Client: The target is a PIN domain-containing protein from Gammaproteobacteria.

Target sequence: MLDDLLRRYRRAGVMLDTNLLVMYLIGVYDKELVPQFKRTEKYSVDDFEFLEFYVGQFDKLIVTPHVLAETWNFIEKIPKHQFDDFLSKVVPHIEVFEEEYVNKKTLLSSKGFSYIGITDMAVIQAAKSKKCFVITDDLRAYTHFFENGVETININHLRTI

Starting binder: MTQRQKKLVKDLKYAKRMIPRNKREIARLEADGEDNSAEIARLRGLVAFFKNVAAEIEEELAQ

This is the structural model for those sequences.
């Protein structure tokens, strides 16, 4: 599964949902902070190391403006005394993300918008446009992506020990 | 070293660490007397994945 997905999507790239992008950026700053930070406390250092390794095998990480904005709202809860240091380490990583914009008219007119919502619909439409795949740890999001023809994996099924 | 080379060295080190770690878990499951065939197959898939990526990295570093 992992090797097949890498071969198929290496060039097209990979997307993360908000939960995993928060973990990714927190861990890039300080992997030991991952299990200590409120929003990422369910993840271990091993989870971050695997995610960092696997994502790093793809040519690009793709974000939507919606996921990036949601991610940033959580990250701003980093203590003020660490935040400038966090920015200096994390901004260079964000700068190399590929950004895929999906117009609001497309999102609002998409089938299922009323229950999928703007952020997940933007991921669906961006993944279709870029022909990439999505990693999530959220079963509801996974179901929405699958039903909309987006290749999706749940990180919990890909963990090493 | 270039930034690319630094990343490849880091990734190779991680893959080389994960291969024996997962092989040890396979051996533990084979020895416990229970039917772990599905979990063993999953872990074998992980070992193969890390081996393939490690080989790919070694090939690039040799250029």
């Amino acid at each position: 599964m992992l090797d097949d997905l890498l071969r198929r999507y290496r060039r097209a790239g990979v997307m993360l949902d908000t939960n995993l992008l928060v973990m990714y950026l927190i861990g890039v700053y300080d992997k030991e902070l991952v299990p200590q930070f409120k929003r990422t406390e369910k993840y271990s250092v091993d989870d971050f190391e695997f995610l960092e390794f696997y994502v790093g095998q793809f040519d690009k990480l793709i974000v939507t403006p919606h996921v990036l904005a949601e991610t940033w709202n959580f990250i701003e809860k980093i203590p003020k005394h660490q935040f400038d240091d966090f920015l200096s380490k994390v901004v260079p990583h964000i700068e190399v993300f590929e950004e895929e914009y999906v117009n609001k008219k497309t999102l609002l007119s998409s089938k299922g918008f009323s229950y999928i919502g703007i952020t997940d619909m933007a991921v669906i439409q961006a993944a279709k446009s870029k022909k990439c795949f999505v990693i999530t740890d959220d079963l509801r999001a996974y179901t929405h992506f699958f039903e909309n023809g987006v290749e999706t994996i749940n990180i919990n099924h890909l963990r090493t020990i | 070293m270039t930034q690319r080379q630094k990343k490849l060295v880091k990734d190779l080190k991680y893959a080389k660490r994960m291969i024996p770690r997962n092989k040890r878990e396979i051996a533990r499951l084979e020895a416990d007397g229970e039917d772990n065939s599905a979990e063993i197959a999953r872990l074998r898939g992980l070992v193969a994945f890390f081996k393939n990526v490690a080989a790919e990295i070694e090939e690039e570093l040799a250029q």

Consultant: The structures and effects discussed here are a model's predictions, plausible but not verified by measurement.

Client: What does p.Tyr14His + p.Arg21Asn do to the binder?

Consultant: It brings a large predicted loss. Binder Tyr14 originally rests against target Glu49 and Phe53, while binder Arg21 forms a salt bridge with target Asp46 and a hydrogen bond to the Ile161 backbone. The mutant cannot be placed reliably, perhaps because the shorter side chains fall out of reach.

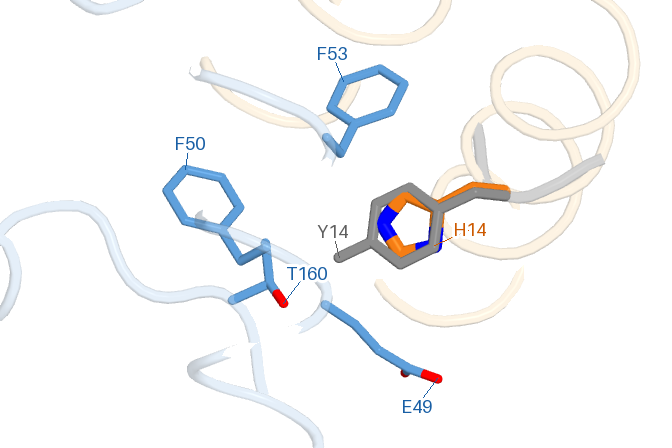
Substitution p.Tyr14His overlaid on the starting pose, with the old side chain gray, the new one orange, and target residues including Glu49 and Phe53 blue. Only one of the repeated predictions is pictured each time, with dashes for its possible hydrogen bonds; the text goes by what most predictions agree on, which may be fewer bonds.

Client: And p.Ala15Ser + p.Arg17Pro + p.Glu56Lys?

Consultant: This is expected to hurt badly, and no dependable pose emerges. Binder Ala15 touches target Phe53, while Arg17 and Glu56 pair with target Glu49 and Arg10. Proline probably disrupts the first helix, and lysine would face a like charge.

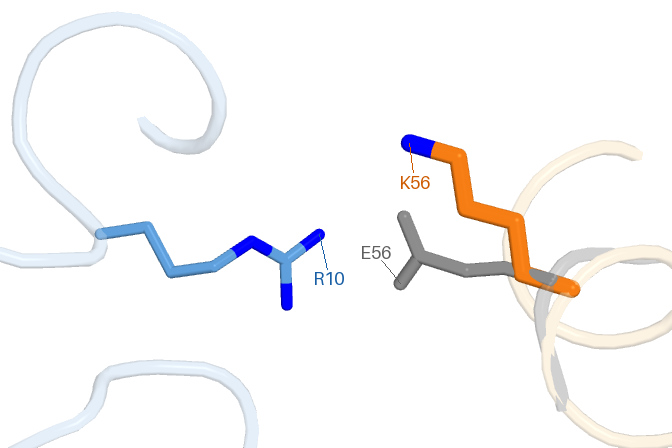
Substitution p.Glu56Lys on the starting pose, with target Arg10.

Client: What about p.Ala48Asn + p.Phe49Met?

Consultant: Predicted affinity increases, making this the current lead. Binder Phe49 lay against target Leu2, Asp3, Phe53 and Tyr54; the flexible methionine meets target Asp3, Phe50 and Tyr54. Binder Asn48 grazes target Asp3, where alanine had no steady contact, and binder Leu46 gains target Phe50. Either substitution could be responsible.

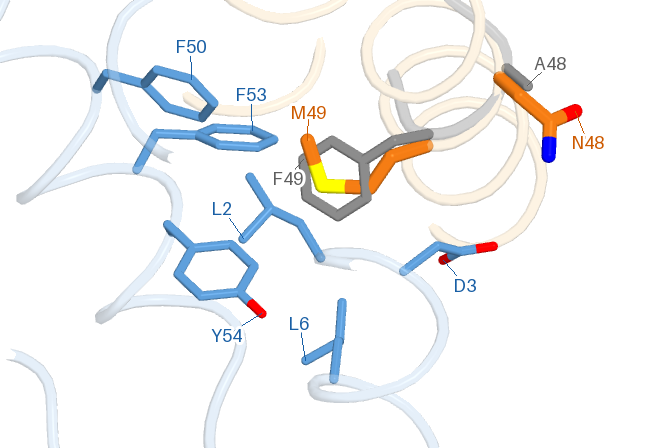
Substitutions p.Ala48Asn + p.Phe49Met, with target Asp3, Phe50 and Tyr54.

Client: How does p.Arg42Glu + p.Met49Gln compare with that lead?

Consultant: Predicted affinity decreases sharply. Binder position 42 loses its hydrogen bond to the backbone of target Arg159. Binder Gln49 leaves target Phe50 and Tyr54 for the start of the target chain, suggesting that a polar amide suits those rings poorly.

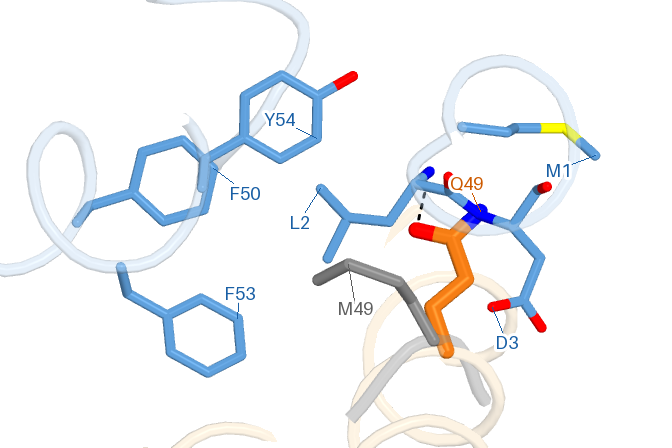
Substitution p.Met49Gln, with target Met1, Leu2, Phe50 and Tyr54.

Client: And p.Arg17Glu + p.Leu46Ile + p.Asn52Gln?

Consultant: That is a predicted loss. Reversing binder Arg17's charge removes its salt bridge to target Glu49. Binder Ile46 keeps target Phe50 and Thr160 but loses Leu2, while binder Gln52 hydrogen-bonds to target Arg7 instead of Asp3.

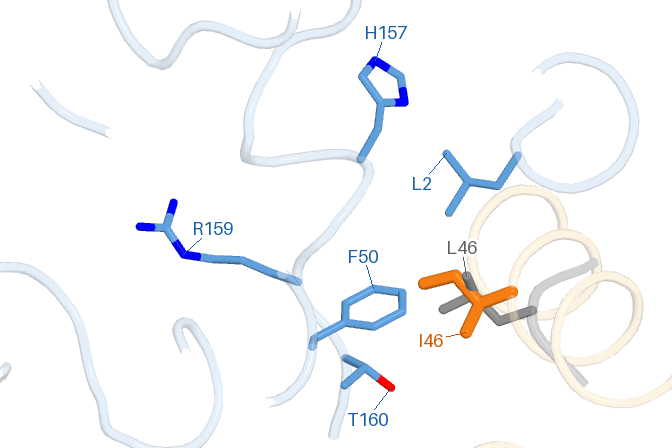
Substitution p.Leu46Ile, with target Leu2, Phe50 and Thr160.

Client: What comes of p.Asp11Leu + p.Asn22Ile?

Consultant: Predicted affinity is about unchanged, so the lead stays. Binder Leu11 still touches target Phe53 but cannot hydrogen-bond to Gln57, and binder position 22 touches target Thr160 either way. Added nonpolar surface may offset the lost bonding.

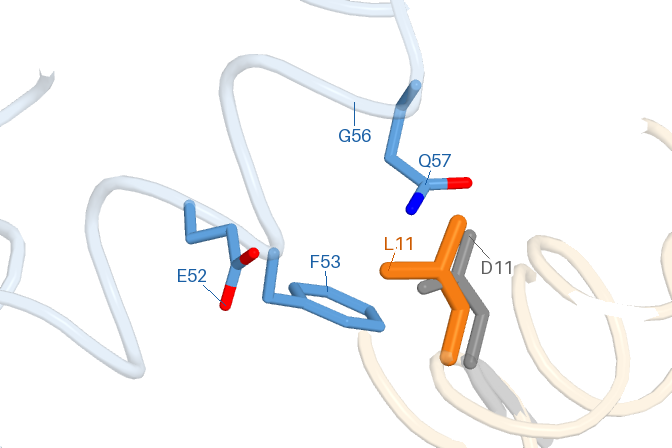
Substitution p.Asp11Leu, with target Phe53 and Gln57.

Client: And p.Arg21Ile + p.Phe50Tyr?

Consultant: A large predicted loss follows, with the binder sitting differently. Its Arg21 salt bridge to target Asp46 disappears, and its ring at 50 leaves target Phe50 and Phe53 to hydrogen-bond with Thr143. The aromatic patch may accommodate a hydroxyl poorly.

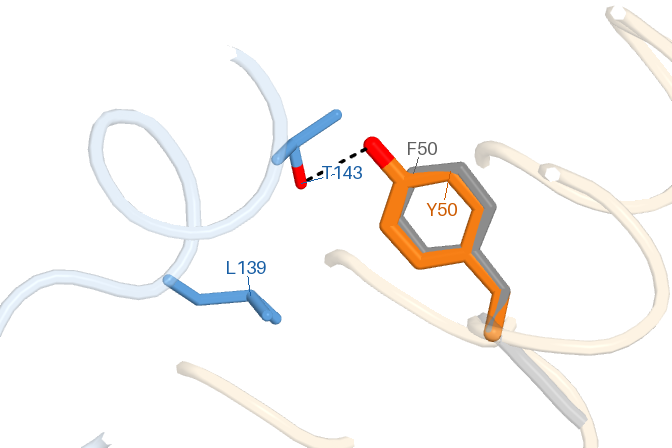
Substitution p.Phe50Tyr, with target Leu139 and Thr143 and the old binder overlaid on the new pose.

Client: How about p.Glu39Gln + p.Glu56Ala?

Consultant: It is expected to hurt greatly, leaving the binder's placement uncertain. Binder Glu39 has no lasting target contact, so the likelier cause is removing binder Glu56's salt bridge with target Arg10.

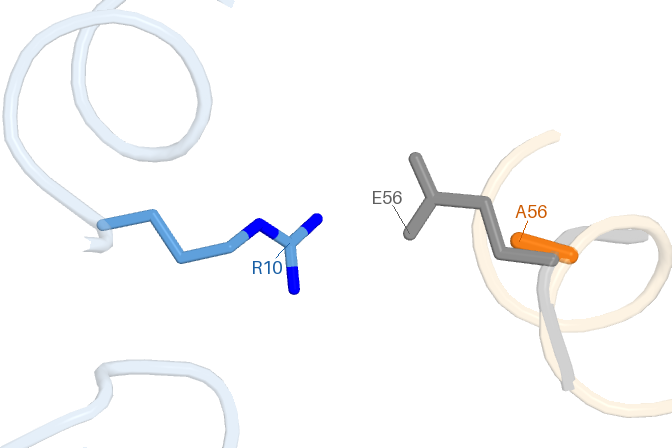
Substitution p.Glu56Ala on the lead's pose, with target Arg10.

Client: What of p.Ala15Tyr + p.Asn52Lys + p.Glu56Trp?

Consultant: Predicted affinity decreases steeply, and no convincing complex forms. Tyrosine may crowd target Phe53 where the small alanine fits. The other substitutions replace the binder's hydrogen-bond partner for target Asp3 and its charge partner for target Arg10.

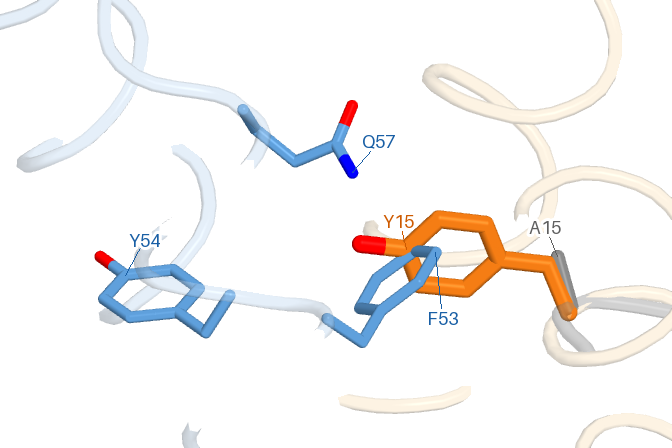
Substitution p.Ala15Tyr on the lead's pose, with target Phe53, Tyr54 and Gln57.

Client: And p.Val9Gly + p.Met49Phe?

Consultant: This is predicted to be roughly neutral and is not kept. Binder position 9 stays off the interface, and the restored phenylalanine resumes its original contacts. Position 49 therefore seems to accept more than one hydrophobic shape.

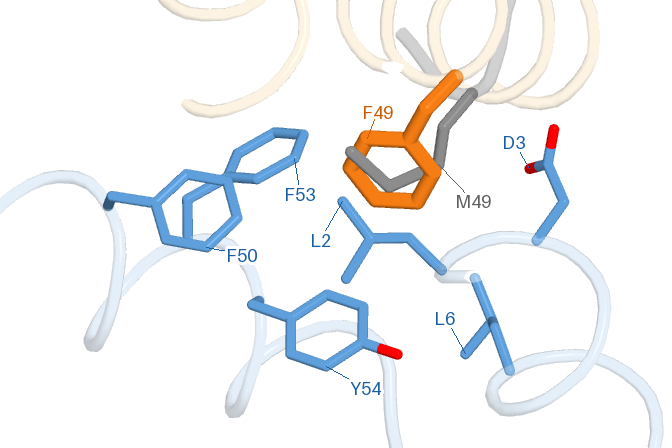
Substitution p.Met49Phe, with target Leu2, Asp3, Phe53 and Tyr54.

Client: What does p.Lys10Thr + p.Asp11Phe do?

Consultant: It gives a predicted gain and becomes the current lead. Binder Phe11 spreads over target Glu52, Phe53 and Gly56, where aspartate touched Phe53 and bonded to Gln57. Binder Thr10 gives up lysine's salt bridge to target Glu52. The broad ring plausibly outweighs those polar links, though its effect is not isolated.

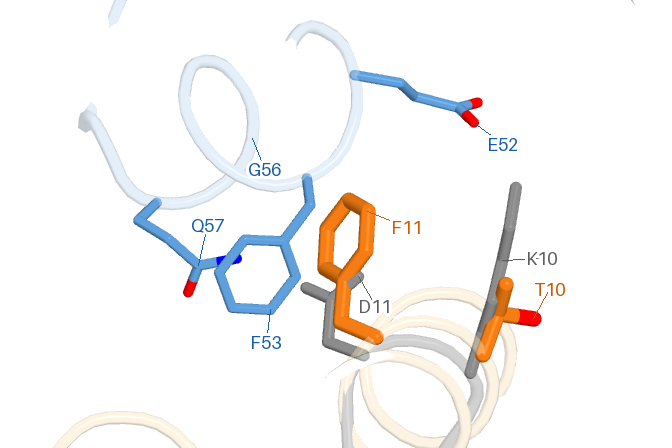
Substitutions p.Lys10Thr + p.Asp11Phe, with target Glu52, Phe53 and Gly56.

Client: And p.Glu25Arg + p.Leu46Phe?

Consultant: The predicted loss is large, and the binder shifts. Its position 46 moves from target Phe50 and Thr160 to Ile153, His157 and Leu158, perhaps because the ring is too bulky for leucine's place. Binder Arg25 only brushes target Ile161, which glutamate lay against.

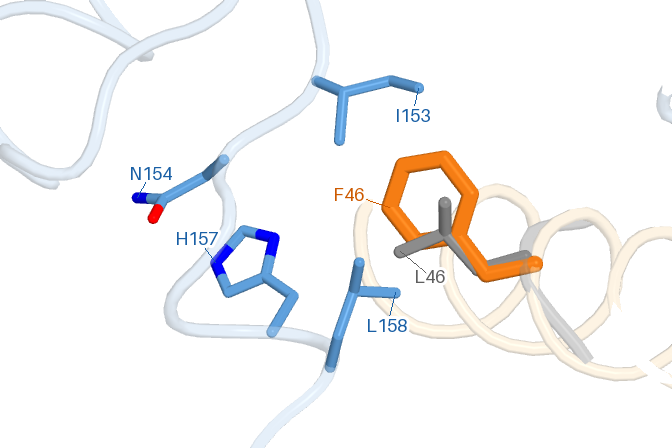
Substitution p.Leu46Phe, with target Ile153, His157 and Leu158 and the old binder overlaid on the new pose.

Client: How does p.Phe11Asp + p.Met49Leu + p.Phe50Asp fare?

Consultant: It is expected to hurt severely, with no trustworthy pose. Both binder rings touched target Phe53, and charged aspartates probably suit that surface badly. The milder change at 49 cannot be judged separately.

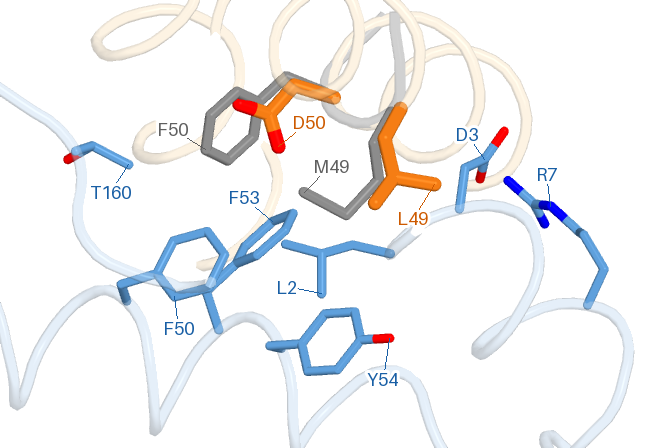
Substitutions p.Met49Leu + p.Phe50Asp on the lead's pose, with target Phe50, Phe53 and Tyr54.

Client: What about p.Asn22Ile + p.Met49Leu + p.Lys51Glu?

Consultant: This mutant is expected to help and becomes the current lead. Binder Ile22 settles against target Ile161, which asparagine only skimmed. Binder Leu49 keeps methionine's partners, and position 51 remains off the interface. Binder Arg42 gains a hydrogen bond to target Thr160's backbone, while binder Arg21 loses target Asp46 and Ile161. Better packing may contribute, but Ile22 also appeared in a neutral mutant, so the cause is unclear.

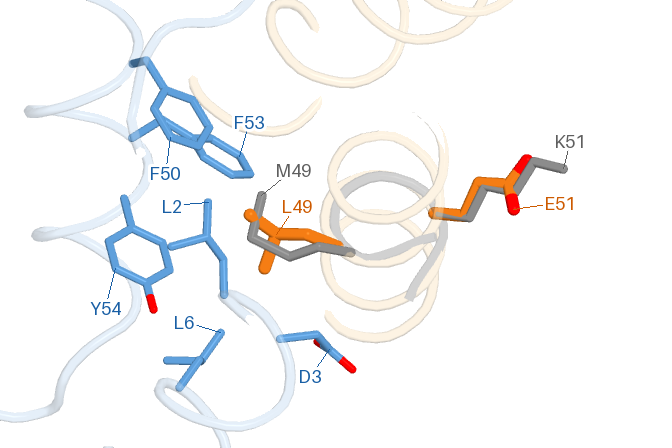
Substitutions p.Met49Leu + p.Lys51Glu, with target Leu2, Asp3, Phe50 and Tyr54.

Client: And p.Arg42Thr + p.Phe50Gln?

Consultant: Predicted affinity decreases greatly, and the placement is unresolved. Threonine is probably too short for arginine's bonds to the backbone of target Arg159 and Thr160, and glutamine removes the ring facing target Phe50 and Phe53.

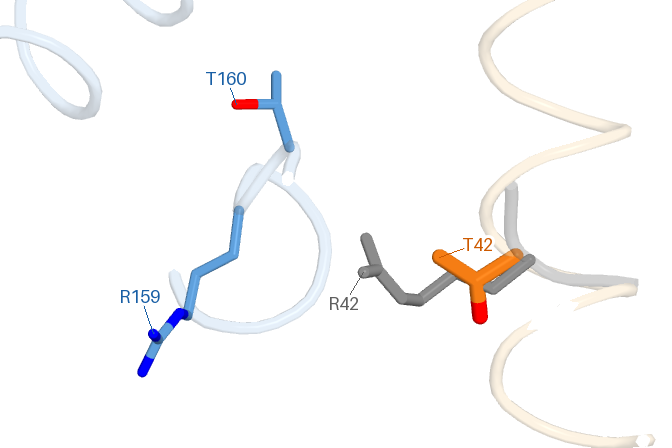
Substitution p.Arg42Thr on the lead's pose, with target Arg159 and Thr160.

Client: What happens with p.Arg17Ile + p.Glu25Val?

Consultant: There is a large predicted loss, without a reliable complex. Isoleucine cannot replace arginine's salt bridge to target Glu49, and valine may not reach target Ile161 as glutamate does. Both branch near the backbone, which may also weaken the helix.

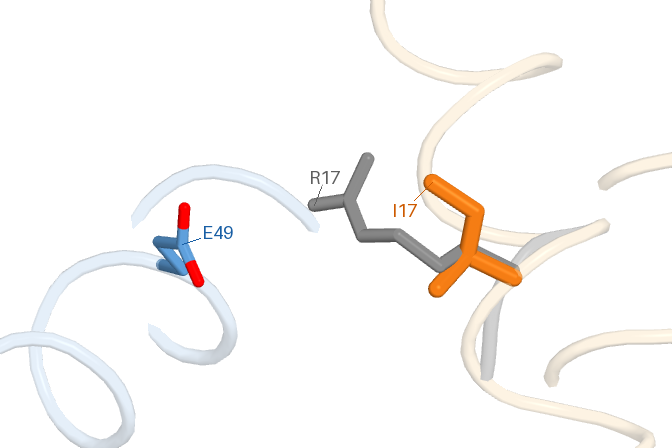
Substitution p.Arg17Ile on the lead's pose, with target Glu49.

Client: And p.Phe11Ile + p.Tyr14Leu + p.Leu49Ile?

Consultant: These are expected to hurt considerably, and no clear pose results. Binder Phe11 and Tyr14 both meet target Phe53, while binder Leu49 meets target Phe50 and Tyr54. All the replacements are hydrophobic, suggesting that shape matters too.

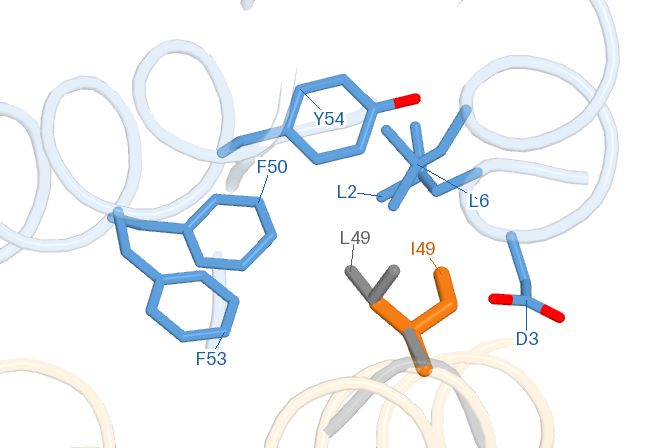
Substitution p.Leu49Ile on the lead's pose, with target Leu2, Phe50 and Tyr54.

Client: How about p.Phe11Gly + p.Glu56Gln?

Consultant: Predicted affinity decreases. Binder Gly11 retains just a glancing contact with target Phe53. Binder Gln56 hydrogen-bonds to target Arg10, probably a weaker link than glutamate's salt bridges to target Arg7 and Arg10.

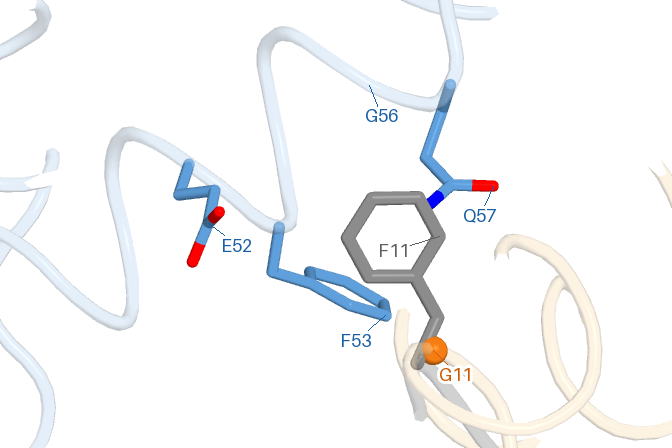
Substitution p.Phe11Gly, with target Glu52, Phe53 and Gly56.

Client: And p.Ile22Val + p.Phe50Gln?

Consultant: The result is a large predicted loss, with no credible placement. Valine trims the side chain touching target Ile161, but losing the ring against target Phe50 and Phe53 likely matters more: every mutant replacing binder Phe50 fares much worse, although none changes it alone.

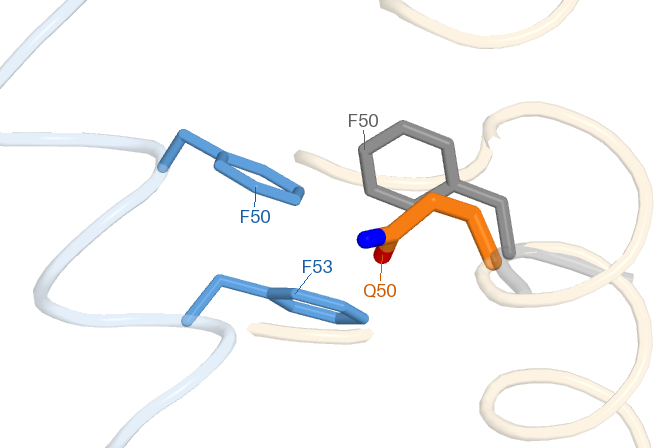
Substitution p.Phe50Gln on the lead's pose, with target Phe50 and Phe53.

Client: Which design is best overall?

Consultant: The current lead, a large predicted gain over the start, carrying p.Lys10Thr + p.Asp11Phe + p.Asn22Ile + p.Ala48Asn + p.Phe49Leu + p.Lys51Glu.

Its sequence: MTQRQKKLVTFLKYAKRMIPRIKREIARLEADGEDNSAEIARLRGLVNLFENVAAEIEEELAQ

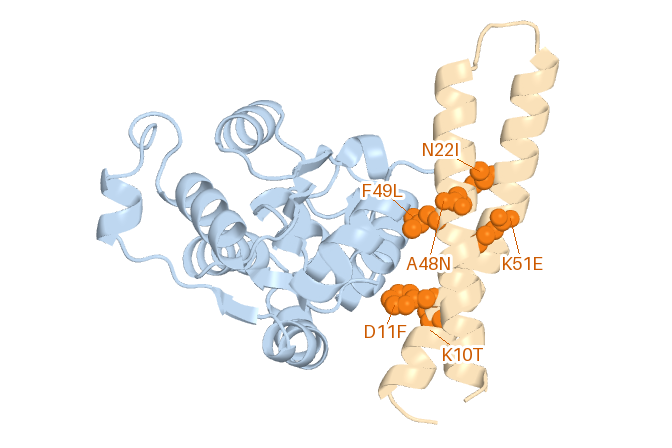
The final complex, with the target pale blue, the binder pale orange and the changed side chains as orange spheres.

Client: What does this target want from a binder?

Consultant: The predictions favor a fitted hydrophobic face over target Phe50, Phe53 and Tyr54. On the binder, that means aromatics at 11 and 14, phenylalanine at 50, small alanine at 15, leucine at 46, and leucine, methionine or phenylalanine at 49.

Around it, they favor binder Arg17 opposite target Glu49, binder Glu56 opposite target Arg7 and Arg10, and binder Asn52 beside target Asp3, with binder Ile22, Glu25 and Arg42 holding the target's tail. Since substitutions always come in groups, these preferences are inferences. The predictions argue against polar groups at binder 49 or 50, extra bulk at 15 or 46, proline within a helix, and removing or reversing the charges at 17, 42 and 56.